Side-chain swaps in an antibody Fv designed against a DUF2442 protein

A glutamate on the last helix of the target, a DUF2442 domain-containing protein from Bdellovibrionales, marked the point where two heavy-chain loops of the starting antibody Fv met. All structures and outcomes described here came from model predictions, and none was measured experimentally.

Target sequence: MIEGAELIEVESVVAEENQTLIVQFNNGQKKKVDLSSLLKNPPPVFAALREANEFKKVSVNPVGGIQWACGADLSAEYLLSA

Starting design: VH: QVQLQESGPGLVKPSETLSLTCTVSGGGSSIISINWGWIRQPPGKGLEWIGSIYHFGRTDYNPSLKSRVTISVDTSKNQFSLKMNSMTAADTAVYYCARLALLYDKGSPTPLSAAFDYWGQGTLVTVSS VL: QSALTQPPSVSGAPGQRVAISCTGSSANIGAGNLVHWYQQLPRTAPKLLIYGSNKRPSGVPDRFSGSQSGTSASLVITGLQPEDEADYFCQSWDDSLNAQVFGTGTKVTVL

The two are predicted to dock like this:
């Protein structure tokens, strides 16, 4: 049994240039996440994020992932594996 | 928070194919970033895992059902689906869709375990002539 | 033939302690695979109650606790309440079956 096993959650997120995020996870990891491939042919709710001003409007959401003002969201699990 | 709702026919004839859809809403959970599963429960009996689909595209199926089960995702409708061929009376059950949450060891990007943290209310499927 | 076996029923009076065992094997719990627990109230869907052997999701009272050791796991309910009357299922991965497996289920009756 591994005592440290836990559900993954985002502790902080910061948007950077070139459709990139810096993400801090509750397991101690910090990761640079490149979303450019997702945003090349995005699902409709993500389309607004091609605009830099909308991409910046990212925050941690109540369920442990991230969300943008436009309504897009991504899970901690997705971000960790990206 | 996240809400899951099963939909599909409540009655299926023997040998026909069951098709169920789970519609996902609320909770800030984009279907492209989440893992999902299907579980069933025959009336008065226990729970049986049918299969799971992961955000990275992989599917896992219960080996006892694998030859007749397909799980898929429709990101444009925020839905995922179950297709089960060759239904028999033994397949009569309440079918649940659920969100699958992965557990990670500290400092590891590799998932260690998985639990079903949100469930739909279930839909009864009866297989009868 | 269930890989995870639970007693069919347990009962207790309000305020009492009940424990539910989940007996597995070297292929599942004994391999170190974590155990999760679900509560299923009458005519409702299961709800995640304990995950990662011993952790409670937000909103689950601290009178519910879990543990695992060797090839078995246990769910303990202290201060038993009438609303705890439900079916309880354990769940783990089984390396031999290559499948998620649910326990046989335990009905808790509050007397």
């Amino acid at each position: 049994m591994i005592e440290g096993a836990e559900l993954i959650e985002v502790e902080s997120v910061v948007a950077e240039e070139n459709q990139t995020l810096i993400v801090q996870f509750n397991n101690g990891q910090k990761k640079k996440v490149d979303l450019s491939s997702l945003l090349k042919n995005p699902p409709p709710v993500f389309a607004a994020l091609r605009e830099a001003n909308e991409f910046k409007k990212v925050s941690v959401n109540p369920v442990g992932g991230i969300q943008w003002a436009c309504g897009a969201d991504l899970s901690a699990e997705y971000l960790l594996s990206a | 928070q996240v809400q899951l709702q099963e939909s599909g026919p409540g009655l299926v004839k023997p040998s026909e194919t069951l098709s169920l859809t789970c519609t996902v809403s609320g909770g800030g959970s984009s279907i492209i970033s989440i893992n999902w599963g299907w579980i069933r429960q025959p009336p008065g009996k226990g729970l049986e895992w049918i299969g799971s689909i992961y955000h990275f595209g992989r599917t896992d199926y219960n080996p006892s059902l694998k030859s007749r089960v397909t799980i898929s995702v429709d990101t444009s409708k925020n839905q995922f689906s179950l297709k089960m061929n060759s239904m028999t009376a033994a397949d009569t059950a309440v079918y649940y869709c659920a969100r699958l949450a992965l557990l990670y060891d500290k400092g590891s990007p590799t998932p260690l375990s998985a639990a079903f943290d949100y469930w739909g209310q279930g839909t009864l499927v009866t297989v009868s002539s | 033939q269930s890989a995870l076996t639970q007693p069919p029923s347990v009962s207790g009076a309000p305020g009492q302690r009940v424990a539910i065992s989940c007996t597995g094997s070297s292929a599942n719990i004994g391999a170190g695979n974590l155990v999760h627990w679900y509560q299923q109230l009458p005519r409702t869907a299961p709800k995640l109650l304990i995950y990662g052997s011993n952790k409670r999701p937000s909103g689950v009272p601290d009178r519910f606790s879990g543990s695992q050791s060797g090839t078995s796991a246990s769910l303990v309910i202290t201060g038993l309440q009438p609303e705890d009357e439900a079916d309880y299922f354990c769940q783990s991965w089984d390396d031999s079956l290559n499948a998620q497996v649910f326990g046989t289920g335990t009905k808790v009756t509050v007397l």

Numbering runs sequentially along each chain. Binder residues carry a VH or VL prefix, and unprefixed residues belong to the target. At the start, CDR-H1 and CDR-H3 both hydrogen-bonded to that glutamate, E77. CDR-H1 also followed target D73 to S75 and touched a nonpolar patch formed by L38, P43, F46, L74 and Y78, while CDR-H3 and VL met the target's N-terminal segment. Each variant was made from the running best and compared with it.

Variant 1. The swaps VH A101->F + VH L112->R replaced an alanine that grazed target L7 and E77 and a leucine that rested on I2. Predicted affinity was lower, and the starting design was retained. No reliable binding pose emerged. Crowding by the phenyl ring or a charge placed against nonpolar I2 could have been responsible.

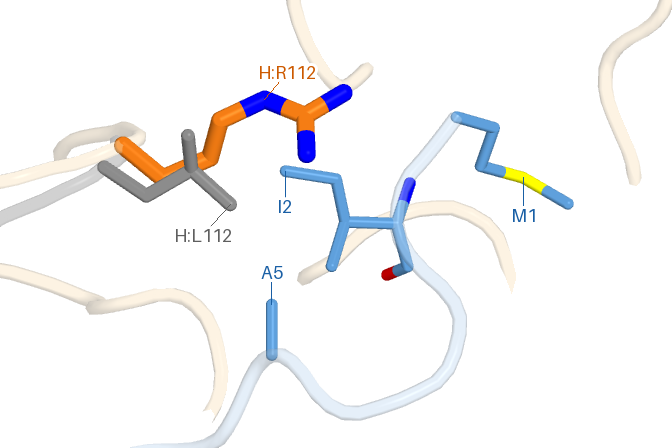
VH L112->R is overlaid on the earlier pose, with the old side chain gray, the new one orange and target M1, I2 and A5 blue. Throughout, dashed lines are the polar contacts of just the one model drawn; the description keeps to bonds found in a majority of the models.

Variant 2. VH S29->V + VH N35->W + VH Y104->N changed residues that hydrogen-bonded to target D73, E77 and E6, respectively; the tyrosine also lay against I8, E77 and L80. The combination was expected to hurt binding and was dropped. The complex could not be modelled with confidence. Lost polar contacts and lost aromatic packing were both plausible causes.

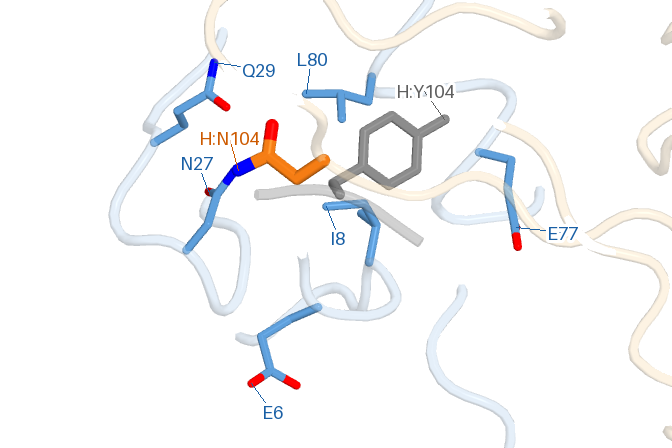
VH Y104->N is shown among target E6, I8, E77 and L80.

Variant 3. VH G28->F added a ring at a CDR-H1 glycine that only brushed target N61 and D73. The swap was computed to be favorable and entered the running best. The phenylalanine made only light contact with V63 and D73, but new hydrogen bonds linked VH S29 to D73 and the VH D105 backbone to N27, while some packing elsewhere was lost. The benefit may have come from a shift in how the loops sat.

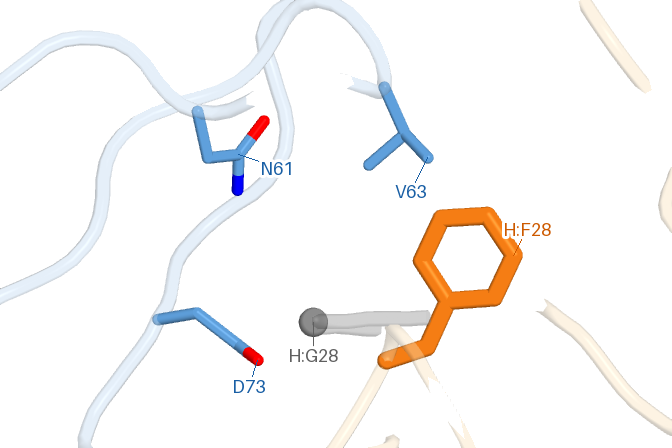
VH G28->F is shown beside target N61, V63 and D73.

Variant 4. VH F28->K + VH L103->W + VH K106->E replaced the new phenylalanine, a leucine lying on target A5, E6 and L7, and a lysine skimming G4 and N27. Together they were predicted to weaken binding greatly and were discarded. With no dependable pose, the cause remained open, although tryptophan may have been too bulky for the leucine's place.

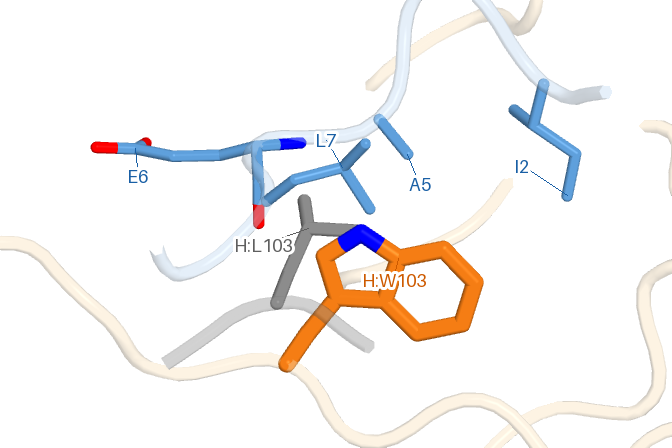
VH L103->W is shown with target I2, A5, E6 and L7.

Variant 5. VH S33->T added a methyl group to a serine that touched target L74, S75 and Y78 and hydrogen-bonded to S75 through both backbone and hydroxyl. Predicted affinity fell, so serine stayed. Threonine kept the bond made by its own backbone but lost the side-chain bond and the packing against S75. Its branched side chain probably misaligned the hydroxyl while offering nothing in return.

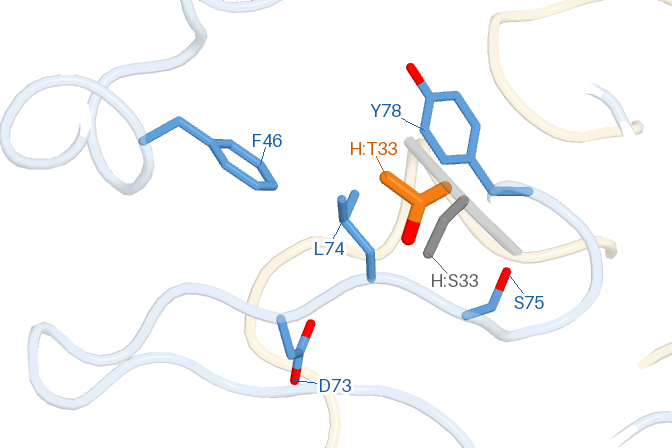
VH S33->T is shown next to target L74, S75 and Y78.

Variant 6. VH Y104->W enlarged a CDR-H3 residue that paired backbone to backbone with target E6 and leaned on I8 and L80. This was computed to be strongly unfavorable and was not kept. Tryptophan made the same contacts, and only the bond from the VH D105 backbone to N27 disappeared. The contacts did not explain so large a penalty.

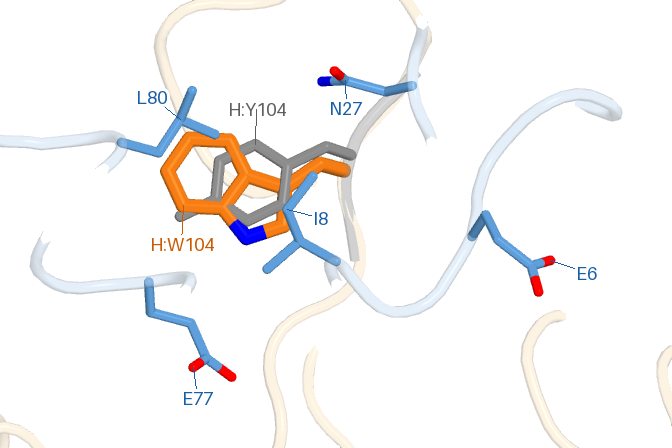
VH Y104->W is shown among target E6, I8, N27 and L80.

Variant 7. VH L102->V shortened a leucine that lay against target E77 and bonded to it through the backbone. The swap was expected to hurt, leaving the running best unchanged. Valine still touched E77 but lost the hydrogen bond. VH F56 gained contact with L38 and L74, whereas VH S33, VH L103 and VH S108 lost contacts with Y78, A5 and N27, respectively. Branching close to the backbone may have shifted the loops without adequate compensation.

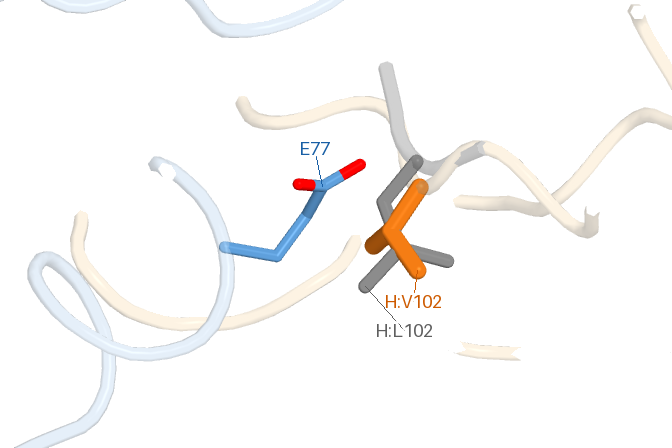
VH L102->V is shown against target E77.

Variant 8. VH S33->F put an aromatic ring in place of the serine that bonded to target S75 and touched L74 and Y78. Predicted affinity was essentially unchanged, and serine was retained. The phenylalanine reached L38, P43, F46, L74 and Y78 and kept the backbone bond to S75, while VH L102 gained a backbone pairing with I8. These gains apparently offset the missing hydroxyl bond, a loss that threonine had not made up.

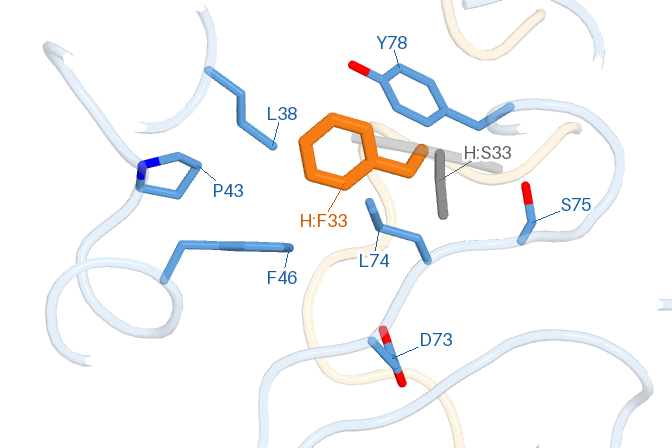
VH S33->F is shown with target L38, P43, F46, L74, S75 and Y78.

Variant 9. VH G27->H + VH I32->P + VL K55->Y altered both chains. The glycine had grazed target V63 and D73, the isoleucine had rested on P43 and F46, and the lysine had touched E6 and bonded to the backbone of E3 and A5. Predicted affinity was much lower, and the set was rejected. No trustworthy pose was obtained. Proline may have distorted CDR-H1, or tyrosine may have failed to replace the lysine's hydrogen bonds.

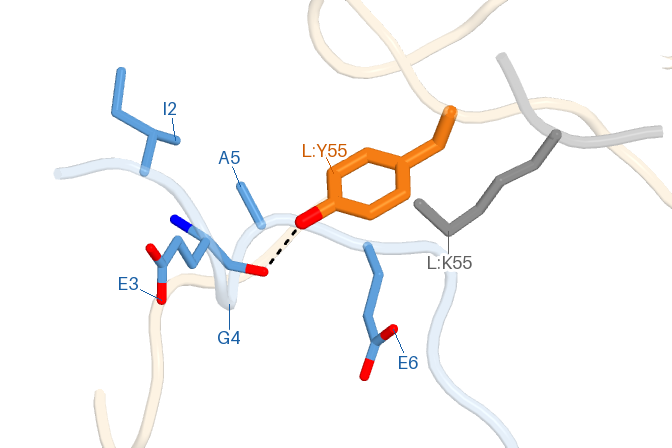
VL K55->Y is shown near target E3, A5 and E6.

Variant 10. VH F28->R + VH S33->M + VL G52->Y replaced the phenylalanine near target V63 and D73, the serine bonded to S75, and a glycine with no persistent target contact. The swaps were predicted to weaken binding sharply, and none was carried forward. The binder could not be placed reliably, so the lost serine hydroxyl was only one candidate cause, alongside added charge and bulk.

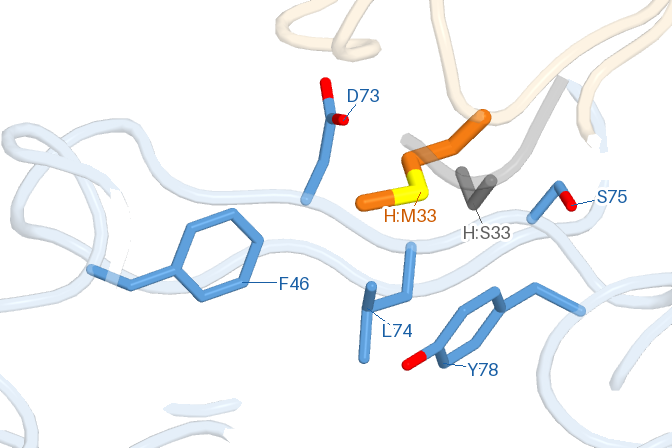
VH S33->M is shown beside target F46, L74, S75 and Y78.

Variant 11. VH I32->F + VH L102->P + VH D105->G changed the isoleucine on target P43 and F46, the leucine on E77, and an aspartate whose backbone bonded to N27. This set was expected to help and became the running best. VH F32 spanned L38, P43, F46, L74 and Y78. VH P102, like valine earlier, lacked the bond to E77, but it paired with the backbone of I8, and VH G105 kept the bond to N27. VH R99 also gained a salt bridge with E77. Fuller coverage of the nonpolar patch and a reshaped CDR-H3 were both likely contributors, though no swap was tested alone.

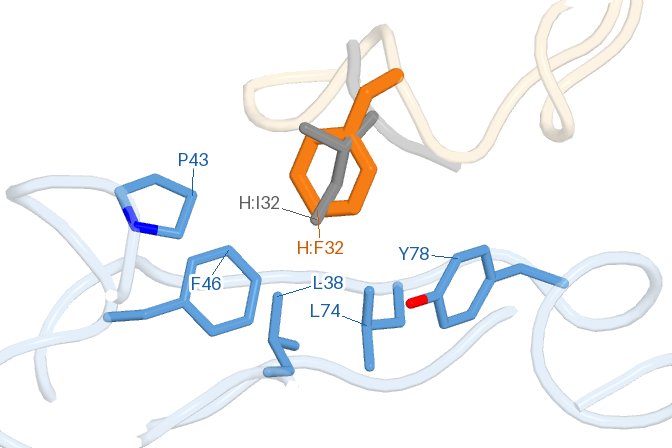
VH I32->F is shown with target L38, P43, F46, L74 and Y78.

Variant 12. VL Y51->K replaced a framework tyrosine that hydrogen-bonded to target E6 and lay against L7. The change was computed to be highly unfavorable, and tyrosine stayed. The modelled complex was too uncertain to interpret. Although lysine could in principle pair with E6, its flexible chain was probably a poor substitute for a ring that supplied both packing and a well-placed hydroxyl.

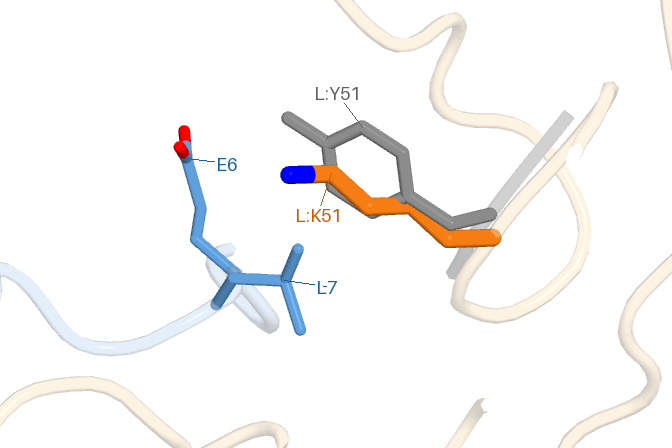
VL Y51->K is shown next to target E6 and L7.

Variant 13. VH G107->N gave a side chain to a CDR-H3 glycine that paired with the backbone of target N27. Predicted affinity was higher, and the swap was carried forward. Asparagine kept the same backbone bond and added no new contact, so the contacts left the gain unexplained. An effect on loop conformation was possible.

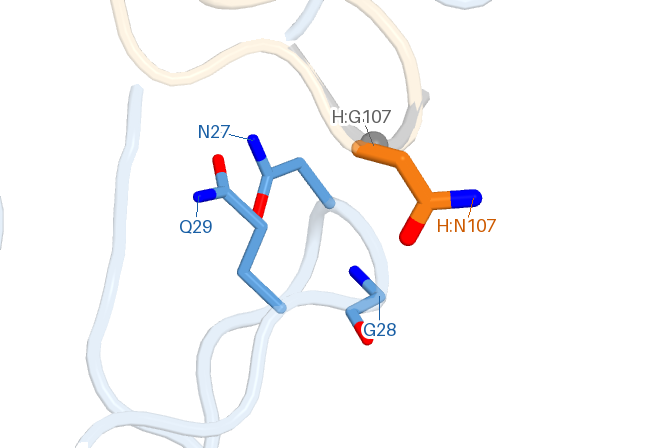
VH G107->N is shown beside target N27, G28 and Q29.

Variant 14. VH S30->F + VH F32->L replaced a serine that touched target F46 and hydrogen-bonded to D73, together with the phenylalanine covering the nonpolar patch. The pair was predicted to weaken binding and was dropped. VH F30 took over the patch but gave up the serine's bonds, and VH L32 had no lasting contact. VH F28 and VH S29 gained bonds to D73, while VH S33 lost its bond to the S75 backbone. Reaching the patch from this position seemed to disturb the loop's polar anchoring.

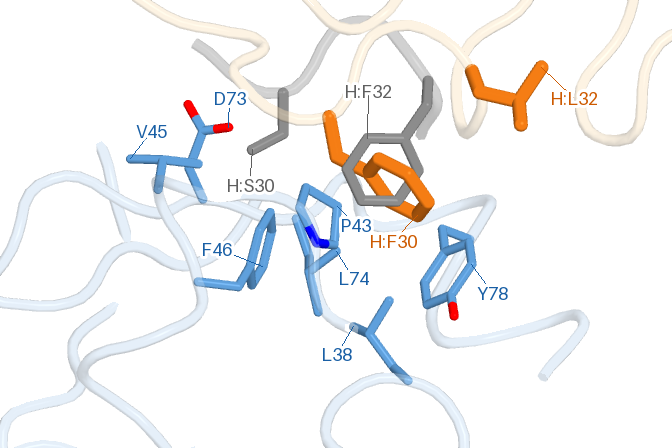
VH S30->F + VH F32->L are shown with target L38, P43, F46, D73, L74 and Y78.

Variant 15. VH I34->P + VH H55->P replaced an isoleucine that skimmed target S75 and E77 and a CDR-H2 histidine resting on E77 and Y78. The prolines were predicted to strengthen binding, and both joined the running best. VH P34 settled against S75 and VH P55 stayed on Y78. VH N35 gained packing and a backbone bond with E77, and VH F56 reached A82. Stiffer loops may have fitted the helix better, but the share of each proline was unknown.

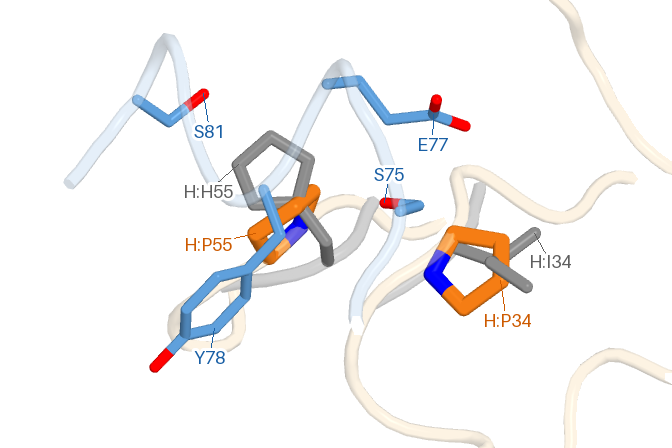
VH I34->P + VH H55->P are shown near target S75, E77, Y78 and S81.

Variant 16. VH F28->A + VH L103->K + VH S108->Q changed a phenylalanine that now lay on target V63 and bonded to D73, a leucine on E6 and L7, and a serine whose backbone bonded to N27 and Q29. The set was expected to hurt considerably and was discarded. It yielded no credible pose. Loss of nonpolar packing at either of the first two positions was a reasonable but untested explanation.

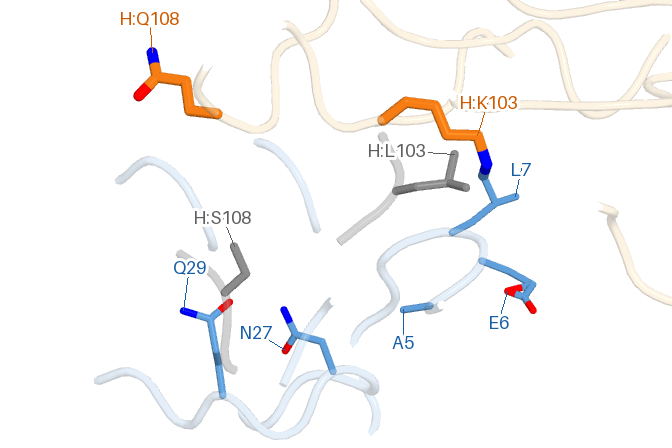
VH L103->K + VH S108->Q are shown with target E6, L7, N27 and Q29.

Variant 17. VH S29->M replaced a serine that hydrogen-bonded to target D73 and the backbone of G71. Predicted affinity dropped steeply, so serine was kept. Methionine made no stable contact, VH F28 left V63, and VH S30 lost its F46 contact and its backbone bond to D73. New contacts, including VH V2 on V63, did not compensate. The position appeared to need a small polar side chain to fit against the target strand.

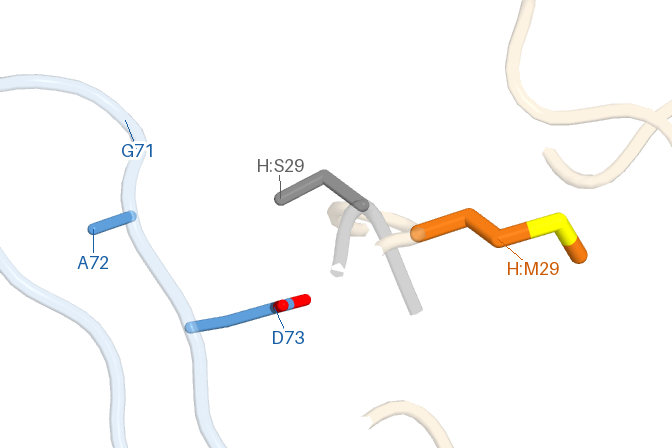
VH S29->M is shown along target G71, A72 and D73.

Variant 18. VH N35->D + VH F56->N + VH K106->R altered the asparagine on target E77, a phenylalanine on Y78, S81 and A82, and a lysine brushing N27. The combination was computed to be very unfavorable and was rejected. VH D35 and VH N56 both lost steady contact with the target, VH R106 only grazed G4 and N27, and neighboring CDR-H1 contacts loosened. Repulsion between aspartate and E77 and the loss of aromatic packing were both plausible causes.

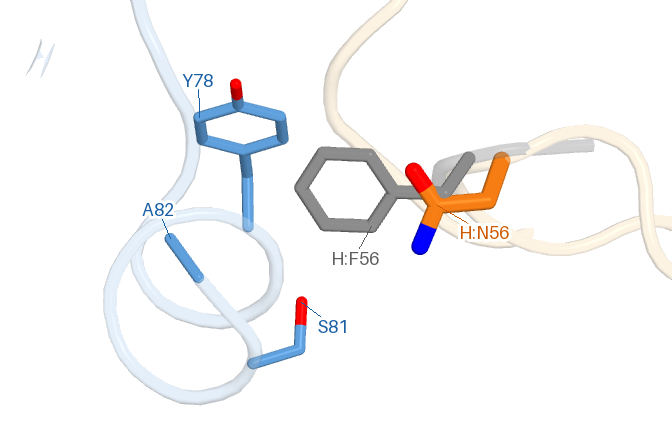
VH F56->N is shown beside target Y78, S81 and A82.

The best design overall was variant 15, which carried VH G28->F + VH I32->F + VH I34->P + VH H55->P + VH L102->P + VH D105->G + VH G107->N, with VL unchanged. Its predicted affinity was far higher than that of the start, and its interface was modelled with confidence.

Final design: VH: QVQLQESGPGLVKPSETLSLTCTVSGGFSSIFSPNWGWIRQPPGKGLEWIGSIYPFGRTDYNPSLKSRVTISVDTSKNQFSLKMNSMTAADTAVYYCARLAPLYGKNSPTPLSAAFDYWGQGTLVTVSS VL: QSALTQPPSVSGAPGQRVAISCTGSSANIGAGNLVHWYQQLPRTAPKLLIYGSNKRPSGVPDRFSGSQSGTSASLVITGLQPEDEADYFCQSWDDSLNAQVFGTGTKVTVL

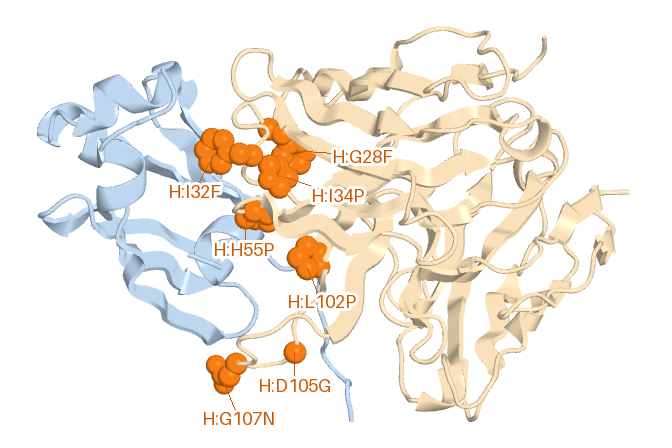
The whole final complex is shown with the target pale blue, the binder pale orange and the side chains that differ from the start as orange spheres.

Against this target, the predictions favored aromatic packing flanked by small hydrogen-bonding residues. In CDR-H1, that meant VH F32 on the patch around target F46, VH F28 beside V63, and VH S29, VH S30 and VH S33 along G71 to S75. At the helix, they favored neutral VH N35 and positive VH R99 near E77, with VH F56 on Y78. The N-terminal segment was held by the backbone of VH P102, nonpolar VH L103 and the tyrosines VH Y104 and VL Y51, while the backbones of VH G105, VH N107 and VH S108 engaged N27. VH F32, VH G105 and the new prolines were supported only as parts of combinations.

The predictions most clearly disfavored a long nonpolar replacement for VH S29, tryptophan for VH Y104 and lysine for VL Y51, with smaller penalties for the beta-branched VH T33 and VH V102. Combined swaps argued more tentatively against placing an acid beside E77, trading nonpolar contacts for polar or charged side chains, and covering the patch at the expense of the serine bonds to D73.